# Shaping a nanobody against an Endozoicomonas DNA-binding protein

The starting design is a nanobody that rests all three CDR loops and part of its framework against a largely helical surface of its target, a DNA-binding protein from Endozoicomonas. All structures and outcomes here are computed, so experiments might show something different.

Target: MVSQTIELANEPGALLYRQIKAGFCLQGLTFKDGCEMAGIHRENARKALFGLWNGPKAEEARARLYIAAGFVVEGA

Starting nanobody: QVQLVESGGGLVQAGGSLRLSCAASGFTISNDIAAWYRQAPGKEREWVAAITSDGSSTRYADSVKGRFTISRDNAKNTVYLQMNSLKPEDTAVYYCNVIYAGDNGDDIDYWGQGTQVTVSA

Backbone model:
């Protein structure tokens, strides 16, 4: 059994936010819809993606958003 | 009808200070994240600072940490950037940006026209 850790391509900030929004856009999702898919209210998603909300729950939120936006880290 | 207007730029000596203002009209900024960006001649626009809607959390680019302070006054619908210990490399047009939650479920980026900051050696 192989366990994988989700690694973000960008640190929290403007680039991470734009990466996530672009991932939703490529799926035909509004930012709100993509955030709902991740189970995160869009205001909290913005705070997490910009690094204005931090800690273990914010890290989980960033990971959920990364996955919902279609980004996956493949394990060896 | 949404408009962001930056002001407070100008010419200043290295080591000096300036305070930029960004006044919003046509919407209330109290529900949105606000940010400052800058663009020097021949370079890409770069992020400088961001602040939460209630002002409780801020974040800065490494190049400005300890010298710049972002703040907001929601009663005046205005965002500020206090710039201290200015260096020639801070020379740029400074832009206010608000990430607004649109009614259709998408975010909308609003940008001001910018204010020039020039720091002489």
């Amino acid at each position: 059994m192989v366990s994988q850790t989700i690694e973000l391509a960008n640190e929290p900030g403007a680039l991470l936010y734009r990466q996530i929004k672009a991932g939703f856009c490529l799926q035909g999702l509004t930012f709100k819809d993509g955030c709902e898919m991740a189970g995160i209210h869009r205001e909290n998603a913005r705070k997490a993606l910009f690094g204005l909300w931090n800690g273990p729950k914010a890290e989980e939120a960033r990971a959920r958003l990364y996955i919902a936006a279609g980004f996956v880290v493949e394990g060896a | 009808q949404v408009q962001l207007v930056e002001s407070g730029g100008g010419l200043v000596q290295a080591g000096g200070s300036l305070r930029l203002s960004c006044a919003a009209s046509g919407f209330t900024i109290s529900n949105d994240i606000a940010a400052w960006y800058r663009q020097a001649p021949g370079k890409e626009r770069e992020w400088v600072a961001a602040i939460t809607s209630d002002g409780s959390s801020t974040r800065y680019a490494d190049s400005v940490k300890g010298r710049f302070t972002i703040s907001r006054d929601n009663a005046k619908n205005t965002v500020y950037l206090q710039m201290n210990s200015l260096k020639p490399e801070d020379t740029a047009v400074y832009y206010c940006n608000v990430i607004y939650a649109g009614d259709n479920g998408d975010d909308i980026d609003y940008w001001g026209q910018g204010t020039q900051v020039t720091v002489s050696a």

Numbering is sequential along each chain. The binder's acidic CDR3 meets target Arg18, Lys21, Arg42 and Arg46. CDR1 and CDR2 gather around target Leu52, while framework Tyr37 and Trp47 cover target Ala14.

## Ser53Glu, Arg59His and Ala101Gly

In CDR2, Ser53 grazes target Glu43, and Arg59 hydrogen-bonds to the backbone of target Pro12 and Phe50. CDR3's Ala101 brushes target Arg42 and Arg46. Is predicted binding lower or higher after these swaps?

Higher, and this candidate becomes the baseline. Glu53 forms a salt bridge with target Lys47, His59 keeps the bond to target Pro12, and Gly101 stays peripheral. The new charge pair plausibly helps, though its effect is not isolated.

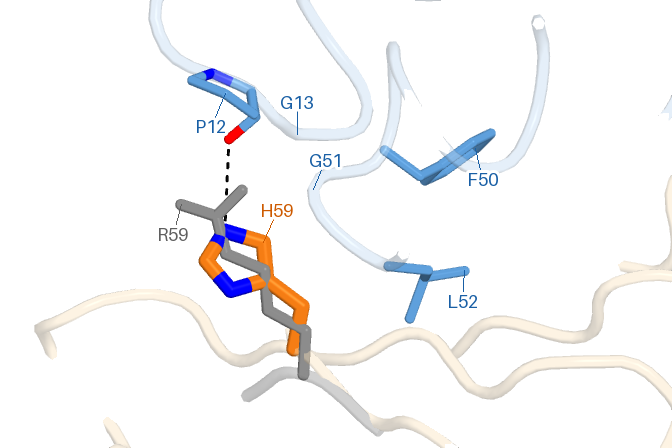
Arg59His beside target Pro12, Phe50 and Gly51, with the old side chain gray, the new one orange and target residues blue. Throughout, dashed lines are the polar contacts of just the one model drawn; the discussion ignores those that don't recur across predictions.

## Ser57Tyr and Gly101Trp

CDR2's Ser57 leans on target Leu52 and hydrogen-bonds to its backbone, while Gly101 skims target Arg42 and Arg46. Is binding lost with two aromatics?

Yes, predicted binding declines sharply. No reliable placement emerges, perhaps because the rings need more room.

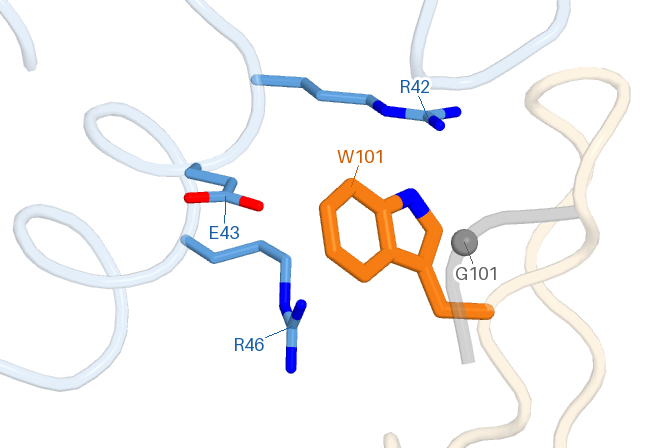
Gly101Trp near target Arg42, Glu43 and Arg46.

## Ala50Ile, Ile99Ala and Gly102Ala

Binder Ala50 and Ile99 touch target Phe50, with Ile99 also reaching target Tyr17. Gly102's backbone bonds to target Arg42. Do these swaps improve recognition?

No, modelled recognition worsens greatly, and the pose is uncertain. Trimming Ile99 may remove useful aromatic packing, but either enlargement could also interfere.

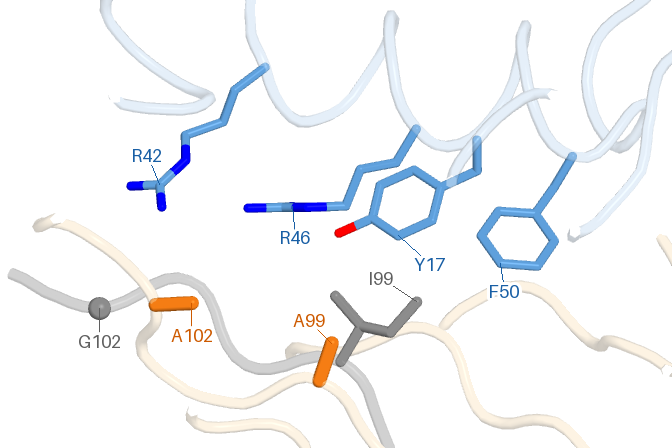
Ile99Ala and Gly102Ala overlaid on the earlier pose, with target Tyr17, Arg42 and Phe50.

## Glu53Ser and Gly102Leu

Binder Glu53 pairs with target Lys47, and Gly102 offers its backbone to target Arg42. Is this candidate going to bind worse?

Yes, far worse in the prediction, with no trustworthy arrangement. The starting design accommodates Ser53, so suspicion falls more on leucine crowding CDR3.

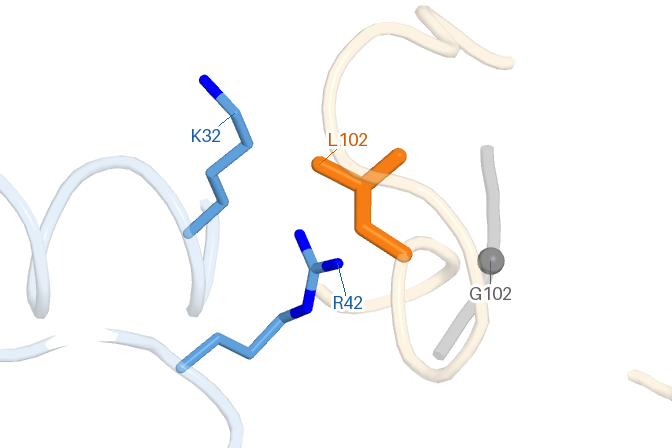
Gly102Leu near target Lys32 and Arg42.

## Ser57Asp and Asp107Asn

Binder Ser57 holds target Leu52. CDR3's Asp107 forms salt bridges with target Arg42 and Arg46 and hydrogen-bonds to target Tyr17. Is computed binding lower or higher now?

Much lower, and the contacts cannot be read. Asparagine keeps aspartate's size but drops its charge, a likely handicap between arginines.

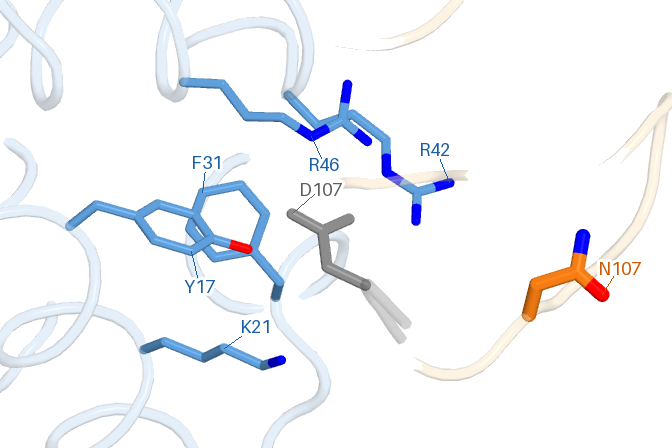
Asp107Asn superimposed on the earlier pose, among target Tyr17, Arg42 and Arg46.

## Ser57Arg, Gly101Lys and Gly105Ser

Binder Ser57 meets target Leu52, and Gly101 borders the target's arginines. CDR3's Gly105 uses its backbone to bond with target Lys32 and Arg42. Is binding lost?

Yes, predicted binding falls steeply, with no settled orientation. Added positive charge may repel this basic surface, and serine may strain the loop.

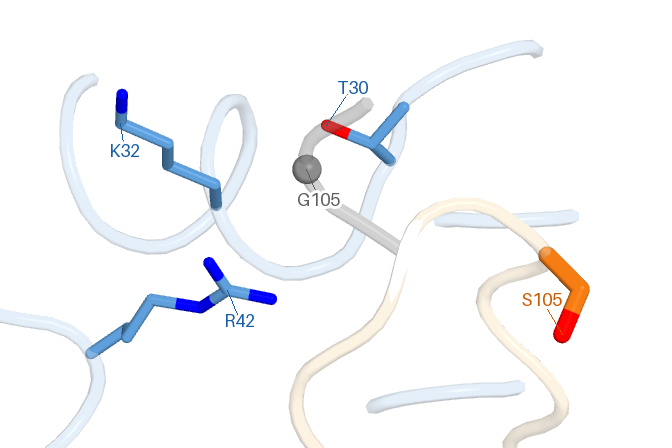
Gly105Ser mapped onto the earlier pose, near target Thr30, Lys32 and Arg42.

## Ile33Arg and Gly105Asp

CDR1's Ile33 nestles against target Arg46, Lys47 and Leu52, while Gly105 bonds to target Lys32 and Arg42. Does this pair improve recognition?

No, computed recognition is much poorer. Without a dependable structure, one guess is that arginine puts positive charge where the target's basic residues favor nonpolar packing.

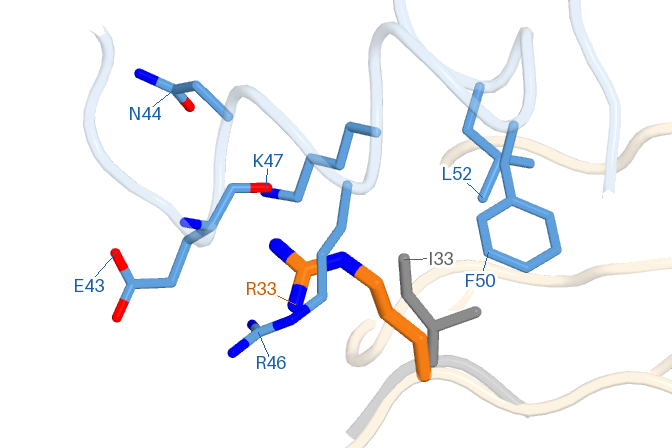
Ile33Arg overlaid on the earlier pose, facing target Arg46, Lys47 and Leu52.

## Ser57Gly and Asp109Ser

Binder Ser57 bonds to target Leu52, and CDR3's Asp109 pairs with target Arg18 and Lys21. Will smaller residues bind worse?

Yes, they are predicted to bind far worse, leaving the placement unclear. Serine cannot form those salt bridges and glycine lacks a hydroxyl, so both losses may matter.

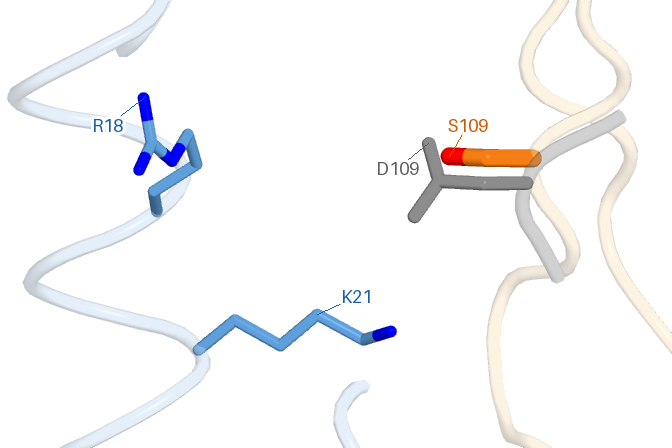
Asp109Ser beside target Arg18 and Lys21.

## Glu53Tyr and Asp107Glu

Both original binder residues form salt bridges, Glu53 with target Lys47 and Asp107 with target Arg42 and Arg46. Does expected binding go down or up?

Far down, with no convincing complex. Tyrosine gives up a charge, while glutamate keeps one but may reach too far.

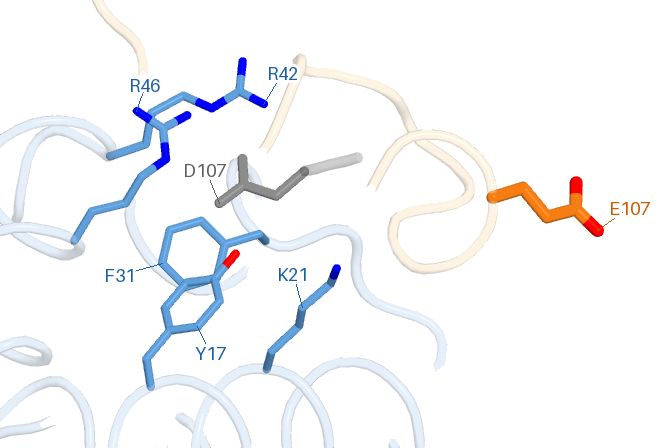
Asp107Glu placed on the earlier pose, among target Tyr17, Arg42 and Arg46.

## Ser57Thr, Gly105Asn and Asp106Asn

Binder Ser57 touches target Leu52, and Asp106 rests on target Thr30. The backbones of Gly105 and Asp106 bond to target Arg42. Is binding lost here?

Yes, modelled binding drops heavily, and the interface is unresolved. Glycine permits unusual backbone angles, which position 105 may need.

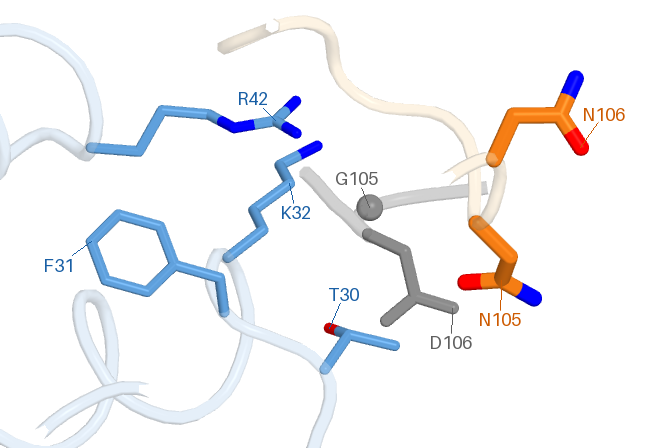
Gly105Asn and Asp106Asn overlaid on the earlier pose, with target Thr30, Lys32 and Arg42.

## Gly105Lys and Asp107Glu

Binder Gly105 and Asp107 both engage target Arg42, through backbone and charge respectively. Do longer side chains improve recognition?

No, predicted recognition deteriorates badly, with no credible fit. Each position has featured in earlier losses, suggesting that this stretch depends on precise geometry.

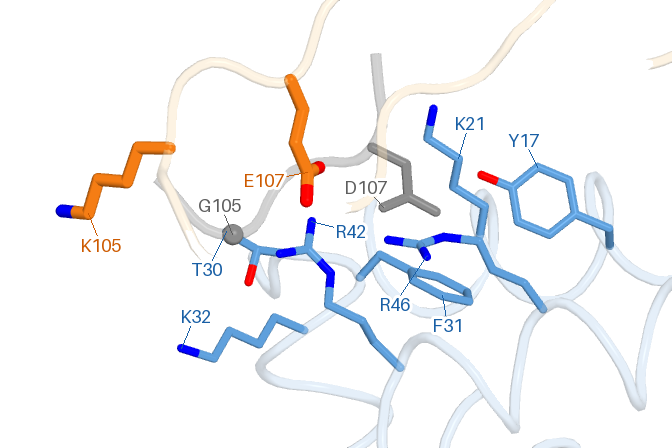
Gly105Lys and Asp107Glu superimposed on the earlier pose, near target Lys32, Arg42 and Arg46.

## Ile99Thr and Asn104Thr

In CDR3, Ile99 lies against target Tyr17 and Phe50, while Asn104 only grazes target Thr30. Is this candidate going to bind worse?

Yes, much worse by prediction, and its position is doubtful. Threonine, smaller and more polar than isoleucine, probably suits the aromatic patch poorly.

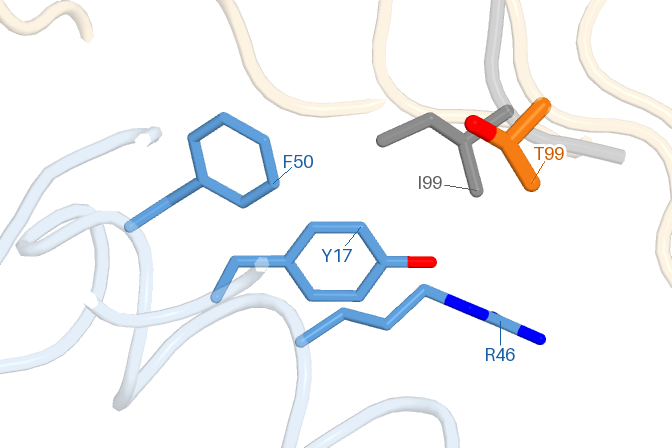
Ile99Thr mapped onto the earlier pose, beside target Tyr17, Arg46 and Phe50.

## Ser57Thr and Gly102His

Binder Ser57 bonds to target Leu52, and Gly102 to target Arg42. Is modelled binding lower or higher afterward?

Much lower, without a clear pose. Position 102 may lack room for a side chain, although threonine's extra methyl at 57 could contribute.

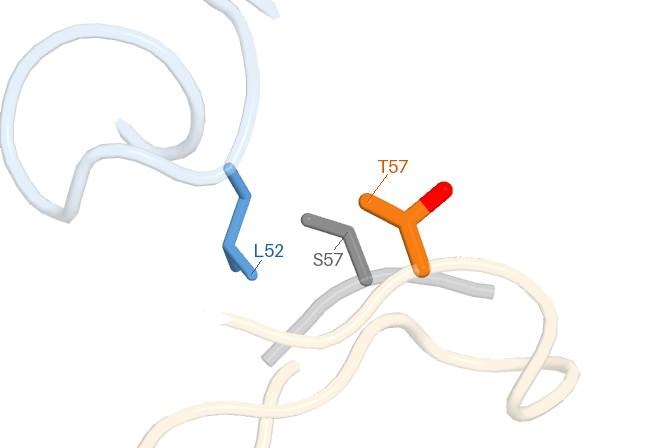
Ser57Thr beside target Leu52.

## Ile33Trp, Ser57Thr and Gly105Tyr

Binder Ile33 and Ser57 share target Leu52, and Gly105 follows the backbone of target Lys32. Is binding lost with more bulk?

Yes, computed binding declines severely. Crowding is plausible, but no reliable contacts show where.

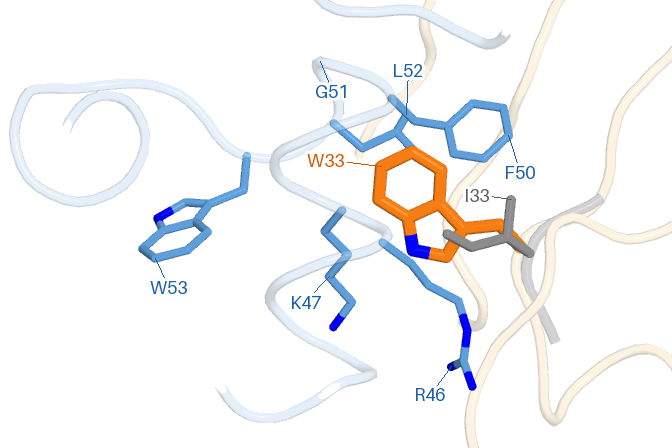
Ile33Trp placed on the earlier pose, near target Arg46, Lys47, Phe50 and Leu52.

## Thr58Ala and Asn104Asp

CDR2's Thr58 scarcely reaches target Leu52, and CDR3's Asn104 brushes target Thr30. Do these swaps improve recognition?

Yes, predicted recognition improves, and both enter the baseline. Their contacts remain marginal, and binder Asp107 loses its packing against target Arg46. The contacts do not explain the gain, though extra negative charge may suit the basic surface.

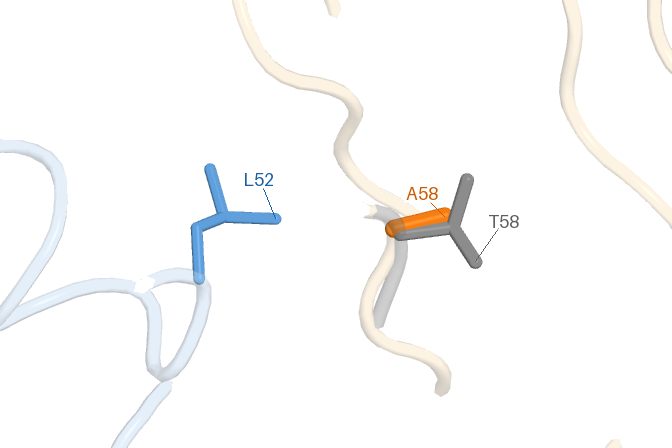
Thr58Ala near target Leu52.

## Gly101Asp and Gly105Arg

Binder Gly101 skims target Arg42 and Arg46, while Gly105's backbone now bonds to target Phe31, Lys32 and Arg42. Will charged replacements bind worse?

Yes, they are expected to bind far worse, and no firm placement emerges. Any attraction from aspartate may be outweighed by loop distortion or repulsion of the new arginine.

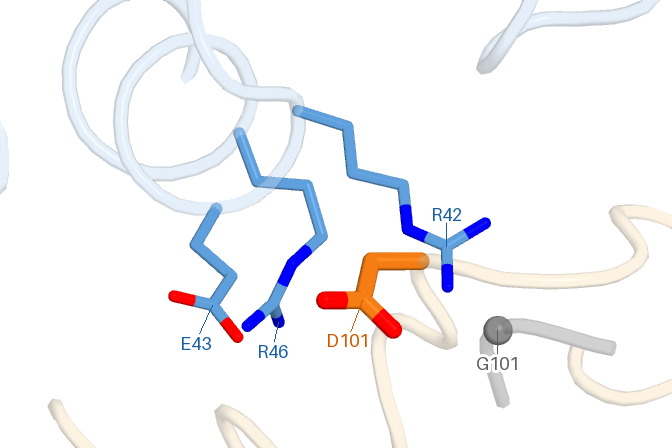
Gly101Asp near target Arg42, Glu43 and Arg46.

## Thr52Ser and Asp106Tyr

CDR2's Thr52 presses against target Lys47 and Leu52. Binder Asp106 rests on target Thr30, its backbone bonded to target Arg42. Is predicted binding lower or higher?

Higher, and the baseline takes both swaps. Ser52 makes only faint contact, Ser57 picks up packing against target Leu52, and Tyr106 keeps both of aspartate's interactions. Position 106 apparently needs no charge, but either swap could supply the gain.

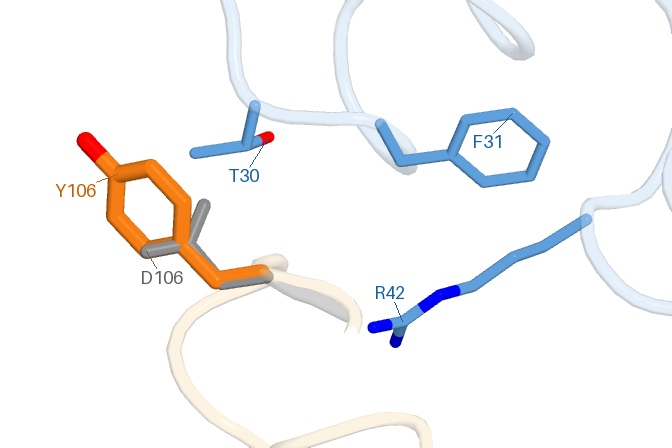
Asp106Tyr beside target Thr30, Phe31 and Arg42.

## Ala50Leu and His59Ser

In CDR2, Ala50 meets target Phe50, and His59 covers target Gly51. Is binding lost with this pair?

Yes, modelled binding plunges, so the baseline stands. The arrangement is uncertain: leucine may overfill a tight space, while serine may leave a gap.

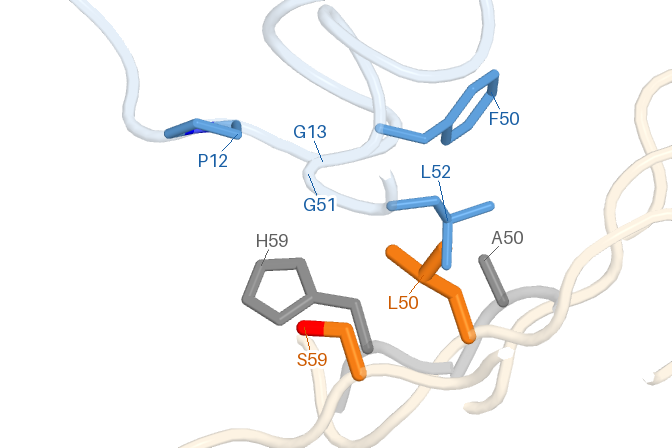
Ala50Leu and His59Ser near target Pro12, Phe50 and Gly51.

## The overall best design

The best design carries Thr52Ser, Ser53Glu, Thr58Ala, Arg59His, Ala101Gly, Asn104Asp and Asp106Tyr. It is predicted to bind far better than the start, with a confidently modelled interface.

Final nanobody: QVQLVESGGGLVQAGGSLRLSCAASGFTISNDIAAWYRQAPGKEREWVAAISEDGSSAHYADSVKGRFTISRDNAKNTVYLQMNSLKPEDTAVYYCNVIYGGDDGYDIDYWGQGTQVTVSA

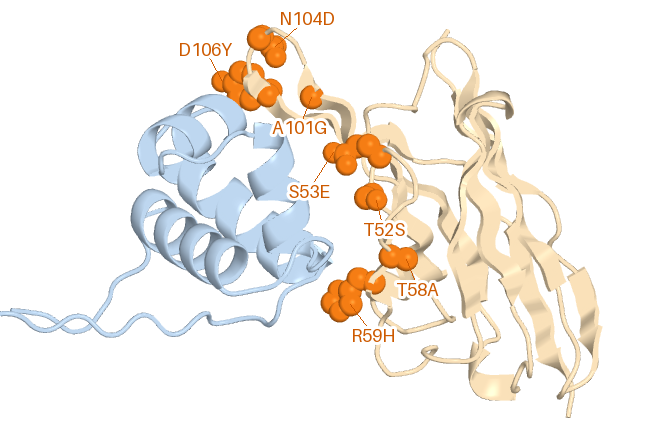
The whole final complex, with the target pale blue, the binder pale orange and side chains that differ from the start as orange spheres.

## What does this target want?

The predictions favor acids facing its basic residues: binder Asp107 against target Arg42 and Arg46, Asp109 against target Arg18 and Lys21, and Glu53 against target Lys47. They also favor glycines at binder positions 102 and 105, whose backbones bond to the target, and a tiny residue at 101. Position 106 accepts aspartate or tyrosine.

Around that core, the favored binder keeps Ile33, Ala50 and Ile99 against target Phe50, Ser57 on target Leu52, His59 over target Gly51, and Tyr37 and Trp47 on target Ala14.

Because every candidate combines swaps, these individual preferences remain inferences. Taken together, the predictions argue against adding positive charge, putting bulk on CDR3's glycines, neutralizing or lengthening Asp107, and resizing the nonpolar residues that meet target Phe50.